Engineer: The target is an archaeal HEPN domain-containing protein: MGSAQLAVENYAKAVIAYFRVPSWSHDPSGELLSLLGSIPADAQREAAELADIAKTLAPEHGRATYGEPERGLLPWEVYTRSDAERALELARAASRLTALILSKLGIDP

The starting binder is a nanobody: QLQLVESGGGLVQAGGSMRLSCAASRNIGLYSMGWHRQAPGKQRELVAKIVAGVGLYADSVKGRFTISRDNTKNTVYLQMNSLKVEDTAVYYCAATNYVTDRDYWGQGTQVTVSS

The two are predicted to dock like this:
Amino acid sequence: MGSAQLAVENYAKAVIAYFRVPSWSHDPSGELLSLLGSIPADAQREAAELADIAKTLAPEHGRATYGEPERGLLPWEVYTRSDAERALELARAASRLTALILSKLGIDP
Amino acid sequence: QLQLVESGGGLVQAGGSMRLSCAASRNIGLYSMGWHRQAPGKQRELVAKIVAGVGLYADSVKGRFTISRDNTKNTVYLQMNSLKVEDTAVYYCAATNYVTDRDYWGQGTQVTVSS
Repeated sequence: MGSAQLAVENYAKAVIAYFRVPSWSHDPSGELLSLLGSIPADAQREAAELADIAKTLAPEHGRATYGEPERGLLPWEVYTRSDAERALELARAASRLTALILSKLGIDP
Repeated sequence: QLQLVESGGGLVQAGGSMRLSCAASRNIGLYSMGWHRQAPGKQRELVAKIVAGVGLYADSVKGRFTISRDNTKNTVYLQMNSLKVEDTAVYYCAATNYVTDRDYWGQGTQVTVSS
């Protein structure tokens, strides 16, 4: 689980790094989404999908919609606790998406 | 304005199969797509979400349901196998715009699983 999250975090930051120094966040999805307008139109879907993967795998911590599971929405209901295979699938998808985005930015993967 | 229309619901016997469709009025390439359901007297719950071609599922449906999307048809599907009475609910298609975080919901389609 943590290895897949770290890999995806790094893939998203590799794209961000073309434009600026990435933040320290374990969830780079917001920073990547803020750069969508700077990414070529034919790679914007891929960048948005990469951001969605990064958000999906990011660690949970004290956010506005979380304080107790009052809403019945727990991280493991959205992202099941025994899903190491799903996390690996997401990391592999993120690797492919990163390669495509960097290629469109003119960087050999 | 994205509009979502669900279809394919109805009555089915336990153990049976059913496929729901969600037709979108616009290109869905920049939308995160999923299915939710609401059983009588219960809160709406996430059933399935598709992220970069990978289906993520609630534990209660894992192994029985499969989400897929066809961007060329602007359509999302939910294949439901081995249906249980507990799967009886109104099923809603949901979309979230990746950029704006705005949510869109269909009107829902009833699925009733009889024993």

Where do they meet?

Analyst: Mainly along the target's helices. In the binder's CDR2, Lys49 forms a salt bridge with target Asp52, while Val51, Ala52, Val54 and Leu56 cover target Glu49, Asp52, Ile53, Arg86, Glu89 and Leu90. Framework Lys62 pairs with target Asp83, and CDR3 Tyr98 rests against target Ala48 and Asp52. Numbering is sequential along each chain, with no antibody scheme. All structures and binding outcomes here are computed, not measured.

Engineer: Should I expect K49R to leave binding intact, or change it?

Analyst: Change it for the better, by prediction. Binder Arg49 keeps the salt bridge with target Asp52 and adds a hydrogen bond to target Thr56 as the pose shifts. Its broad guanidinium group probably serves two partners more easily than lysine's single amine. This mutant becomes the current lead.

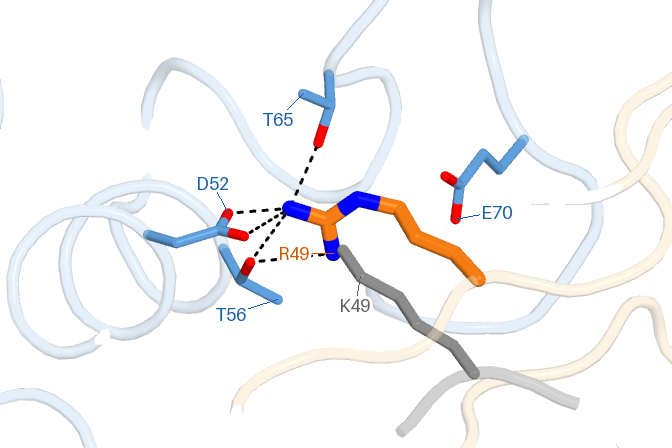
K49R, with the old side chain gray, the new one orange, and target residues including Asp52 and Thr56 blue. In every panel, a dashed line is a polar contact in that particular model; only those that persist from model to model count as bonds in the text.

Engineer: Is complex formation favoured or disfavoured by R49E?

Analyst: Strongly disfavoured in the model. The mutation puts a negative charge where the binder faced target Asp52, which likely repels it. The binder adopts a different pose, with its new glutamate pairing with target Arg45.

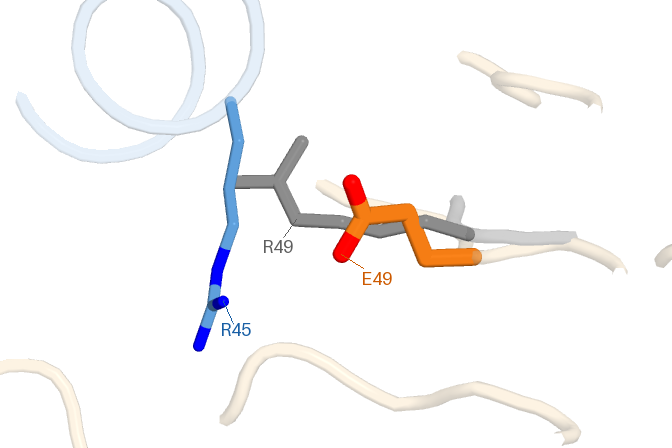
R49E beside target Arg45, with the old binder laid onto the new pose.

Engineer: Would the R49N mutant bind better or worse than the current lead?

Analyst: Far worse, as predicted. No reliable pose emerges, so its contacts are unknown. Asparagine can form hydrogen bonds, but it is neutral and probably too short to replace arginine's links to target Asp52 and Thr56.

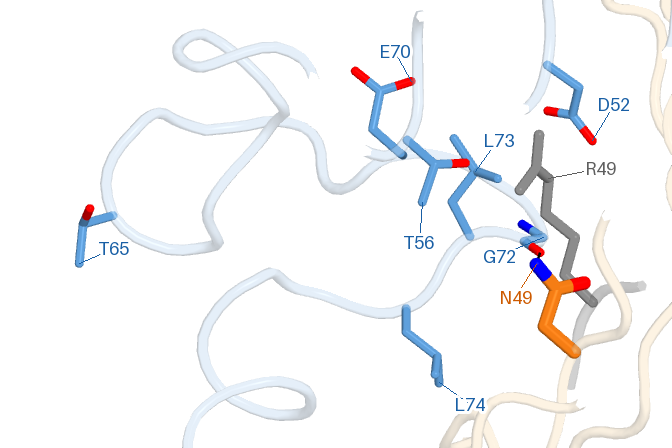
R49N, with target residues including Asp52 and Thr56.

Engineer: Is R49Y likely to hurt the interaction?

Analyst: Yes, it is expected to hurt badly. The tyrosine lies against target Arg45 in a different pose, without the bonds to target Asp52 and Thr56. Bulk and a hydroxyl apparently cannot stand in for the positive charge.

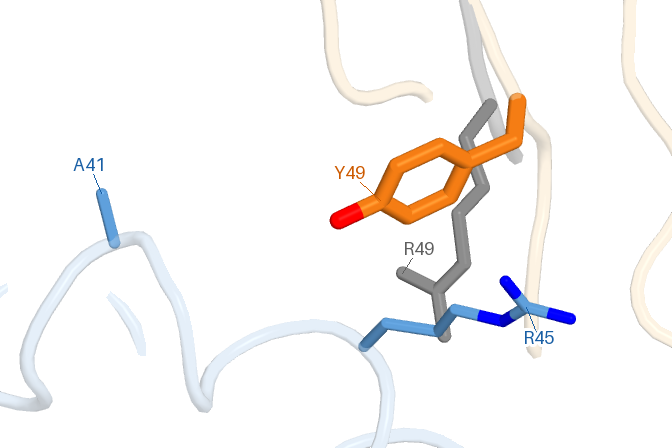
R49Y near target Ala41 and Arg45, with the old binder laid onto the new pose.

Engineer: True or false: relative to the current lead, R49H would favour binding.

Analyst: False; predicted binding is far worse. Histidine, shorter and mostly neutral, only grazes target Asp52 and Leu73. The shifted pose also separates binder Ala52 from target Glu49 and breaks the salt bridge from binder Lys62 to target Asp83. The lead keeps Arg49.

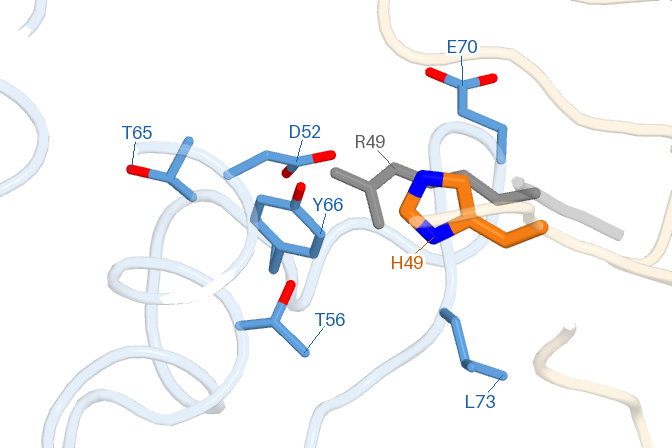
R49H, with target residues including Asp52, Thr56 and Leu73.

Engineer: Does the A52S mutant represent an improvement?

Analyst: No, a predicted regression. Binder Ala52 sits against target Glu49 and Ile53. Serine keeps the first contact and adds a hydrogen bond there, but loses the second as the pose shifts. That bond may not repay the lost nonpolar packing, so alanine stays.

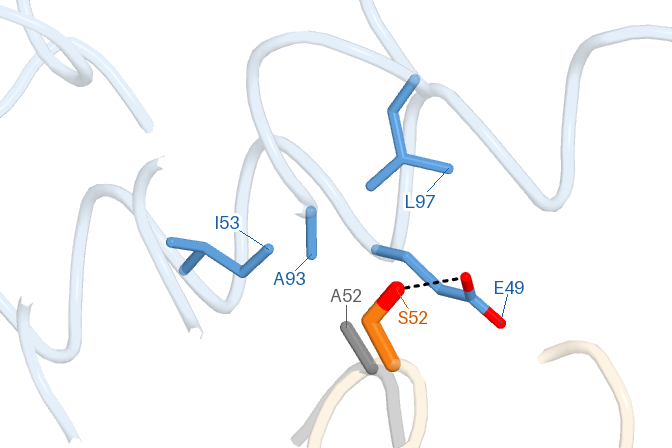
A52S among target Glu49, Ile53, Ala93 and Leu97.

Engineer: Should I expect L56F, also in CDR2, to leave binding intact?

Analyst: No, expect a large change for the worse. In the current lead, Leu56 only brushes target Thr56, Arg86 and Leu90, and with phenylalanine the model cannot place the binder reliably. A rigid ring may not fit, though such light contacts do not explain so large a loss.

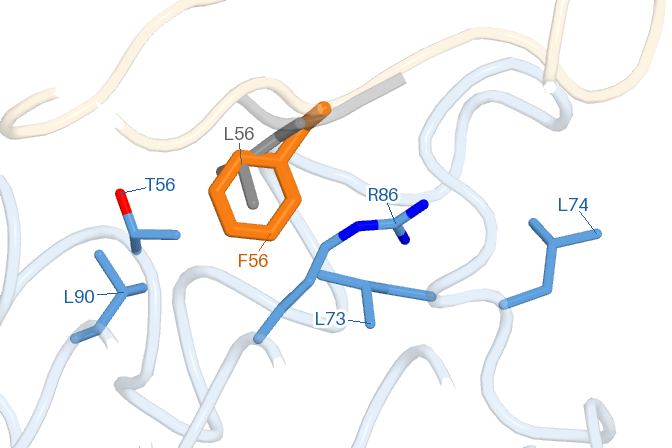
L56F, with target residues including Thr56, Arg86 and Leu90.

Engineer: Is complex formation favoured or disfavoured by Y98K in CDR3?

Analyst: Neither; the prediction is about the same. Lysine retains the packing against target Ala48 and Asp52, trading tyrosine's hydrogen bond to the latter for a salt bridge with target Glu49. In the shifted pose, binder Ala52 gains a backbone hydrogen bond to that glutamate, and binder Asp101 pairs with target Lys55. The extra polar contacts bring no net gain, and the lead keeps Tyr98.

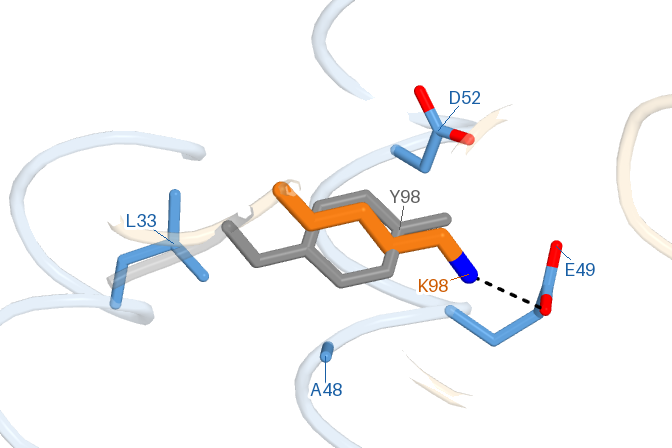
Y98K among target Leu33, Ala48, Glu49 and Asp52.

Engineer: Would the D103N mutant bind better or worse?

Analyst: About the same, in the model. Neither side chain at this CDR3 position makes a lasting target contact, which may be why removing the charge matters little. The pose shifts and binder Ser32 gains a hydrogen bond to target Asp52, but the mutation is not kept.

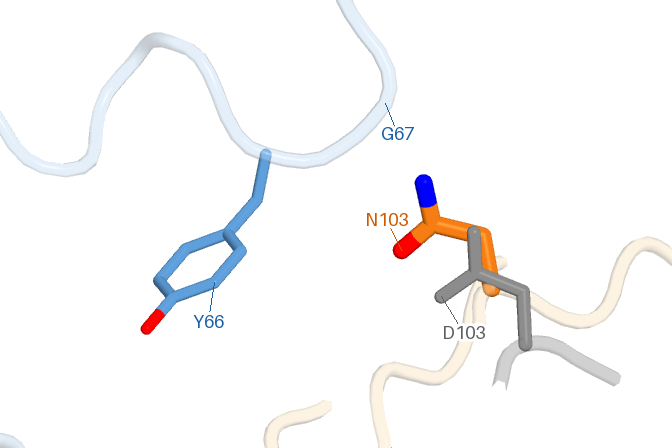
D103N, with target Tyr66 and Gly67.

Engineer: Is V54A likely to hurt the interaction?

Analyst: Yes, the predicted damage is severe. Binder Val54 nestles against target Glu89 and Leu90, whereas the alanine mutant has no dependable pose. Trimming two methyl groups plausibly removes packing that holds CDR2 against this helix.

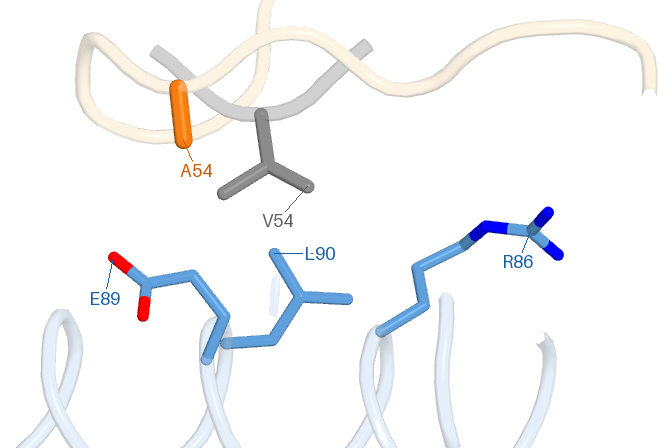
V54A beside target Arg86, Glu89 and Leu90.

Engineer: True or false: Y57F would favour binding.

Analyst: False; modelled binding is essentially unaffected. The pose shifts, but neither ring at this CDR2 position steadily touches the target, so the hydroxyl seems dispensable. The current lead stands.

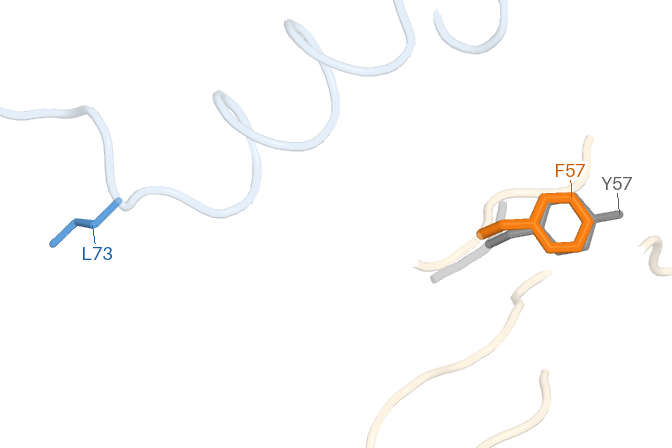
Y57F, with target Leu73.

Engineer: Does V99K in CDR3 represent an improvement?

Analyst: Yes, a predicted improvement. Binder Val99 scarcely reaches target Leu36, while lysine lies against it in a shifted pose. No salt bridge appears for it, so the benefit may come from the long hydrocarbon stretch of its side chain. V99K joins K49R in the current lead.

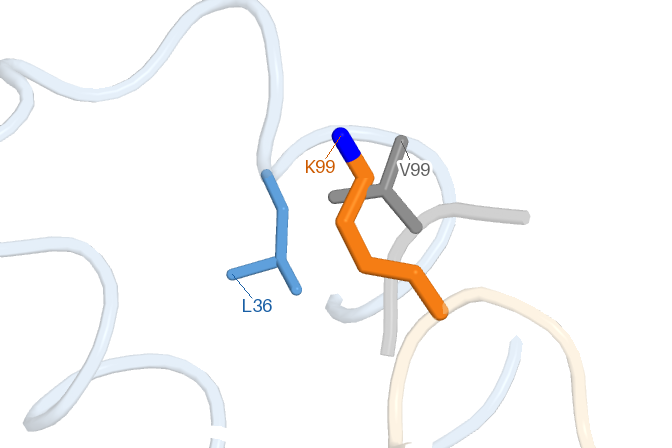
V99K beside target Leu36.

Engineer: Should I expect Y57L to leave binding intact, or change it?

Analyst: Expect it to stay intact. Leucine, like tyrosine, has no persistent target contact here, suggesting that the interface does not need the aromatic ring either. The mutation is not carried forward.

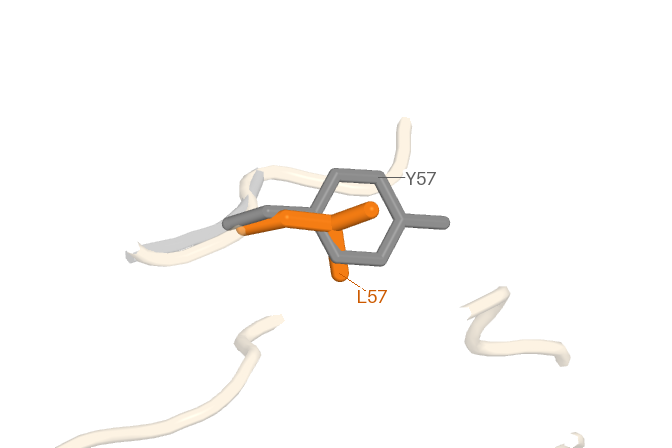
Y57L, with no target residue close enough to draw.

Engineer: Is complex formation favoured or disfavoured by Y98R?

Analyst: Disfavoured, by prediction. Arginine still rests on target Ala48 and Asp52, also reaches target Leu33, and replaces the hydrogen bond to that aspartate with a salt bridge. Binder Asp101 pairs with target Lys55 too, but the shift costs binder Ala52 its packing against target Glu49. That loss may outweigh the gains; charge alone is an unlikely cause, since lysine is tolerated here.

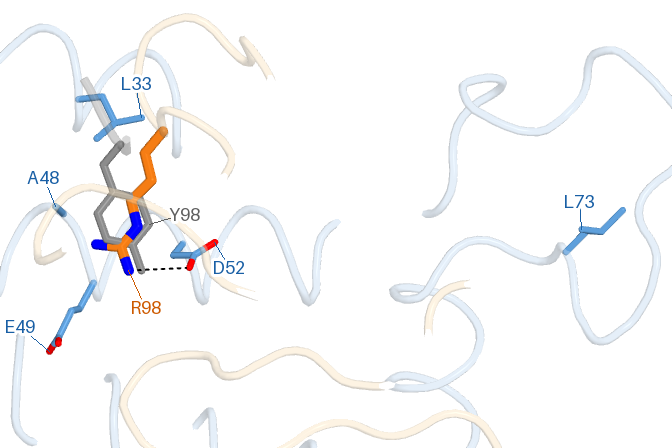
Y98R, with target residues including Leu33, Ala48, Glu49 and Asp52.

Engineer: Would the Y98L mutant bind better or worse than the current lead?

Analyst: Neither; computed binding is similar. Leucine gives up tyrosine's contact with target Ala48 and hydrogen bond to target Asp52, but lies against target Leu33 and Asp52 and makes a backbone hydrogen bond to target Lys55. With the shift, binder Lys99 reaches target Leu33 and binder Asp101 pairs with target Lys55. The exchanges appear to balance, and tyrosine stays.

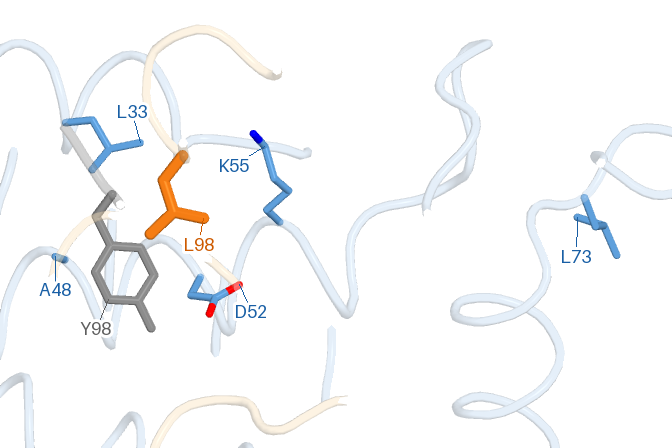
Y98L, with target residues including Leu33, Asp52 and Lys55.

Engineer: With V99K in place, is L56F likely to hurt?

Analyst: Yes, again by a large predicted margin. Binder Leu56 now sits against target Thr80 and Arg86, and phenylalanine once more leaves the pose uncertain. The same result in two backgrounds suggests that leucine's size or shape matters.

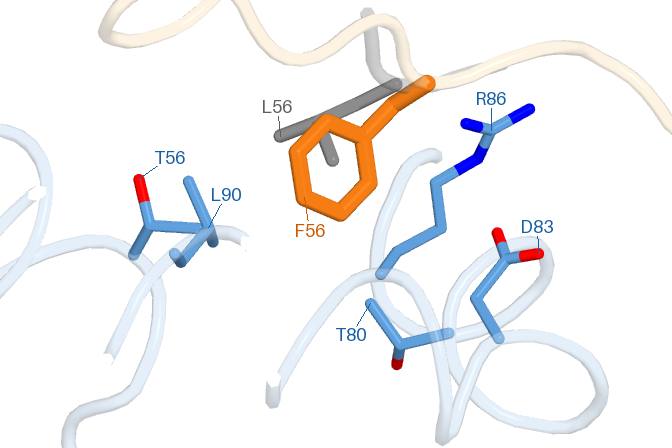
L56F, with target residues including Thr80, Asp83 and Arg86.

Engineer: True or false: S32K in CDR1 would favour binding.

Analyst: True, in the model. Binder Ser32 only skims target Asp52, whereas lysine reaches target Trp76 in a loop, whose broad ring probably suits a long side chain. The shifted pose also brings binder Leu30, Leu46 and Val51 against target Gln44, Val78 and Glu49, respectively. This mutant becomes the current lead.

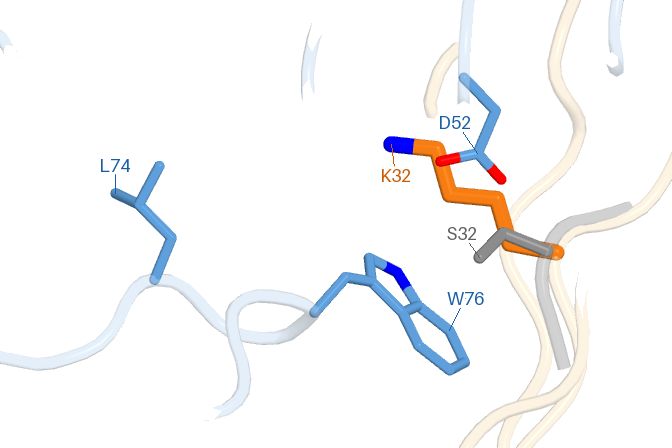
S32K near target Asp52, Leu74 and Trp76.

Engineer: Does the K32T mutant represent an improvement?

Analyst: No, a modelled regression. Threonine loses target Trp76 and, like serine, hardly touches target Asp52. The three other contacts that came with lysine disappear, although binder Val51 and Ala52 gain packing against target Leu90 and Ile53, respectively. Both short side chains seem to lack the necessary reach, so lysine stays.

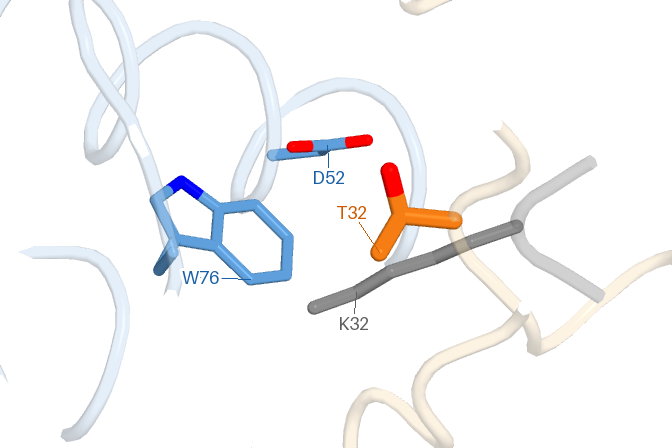
K32T near target Asp52 and Trp76.

Engineer: Which design ranks highest overall?

Analyst: The one carrying S32K, K49R and V99K. It has a confidently modelled interface and is predicted to bind far better than the start: QLQLVESGGGLVQAGGSMRLSCAASRNIGLYKMGWHRQAPGKQRELVARIVAGVGLYADSVKGRFTISRDNTKNTVYLQMNSLKVEDTAVYYCAATNYKTDRDYWGQGTQVTVSS

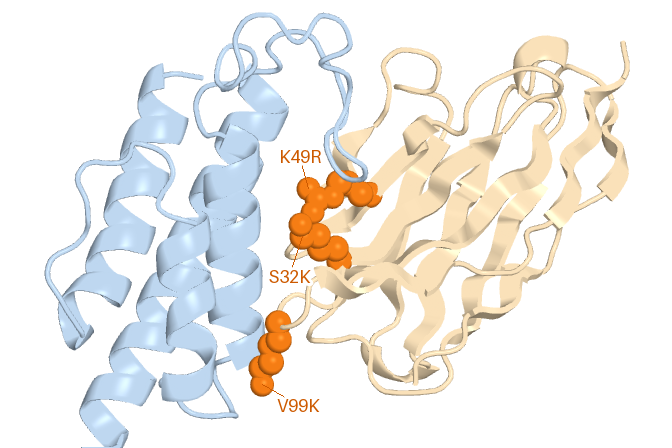
The final complex, with the target pale blue, the binder pale orange, and the S32K, K49R and V99K side chains as orange spheres.

Engineer: What does this target want from a binder?

Analyst: The predictions favour a binder that spans both the helices and the loop around target Trp76. Arginine is preferred at binder position 49, where in the final complex it links target Asp52, Thr56 and the backbone of Trp76, and lies against target Trp76 and Val78. Binder Lys32, Leu46, Ala94 and Thr96 surround that tryptophan, while binder His36 hydrogen-bonds to the backbone of target Pro75. At binder positions 32 and 99, lysine beats the shorter residues tried, apparently by reaching target Trp76 and Leu36.

In CDR2, the predictions favour nonpolar side chains of particular sizes: Ala52 against target Glu49, Val54 against target Glu89 and Leu90, and Leu56 against target Arg86. Binder Lys62 also pairs with target Asp83, though no mutant tests it directly. There is more freedom at binder position 98, which accepts tyrosine, lysine or leucine, and at 57 and 103, which make no steady contact.

The binder changes to avoid, by prediction, are above all glutamate, asparagine, tyrosine or histidine at 49, alanine at 54 and phenylalanine at 56. Serine at 52, arginine at 98 and threonine at 32 cost less but still hurt. An added hydrogen bond or salt bridge does not guarantee better predicted binding, especially when packing is lost in exchange.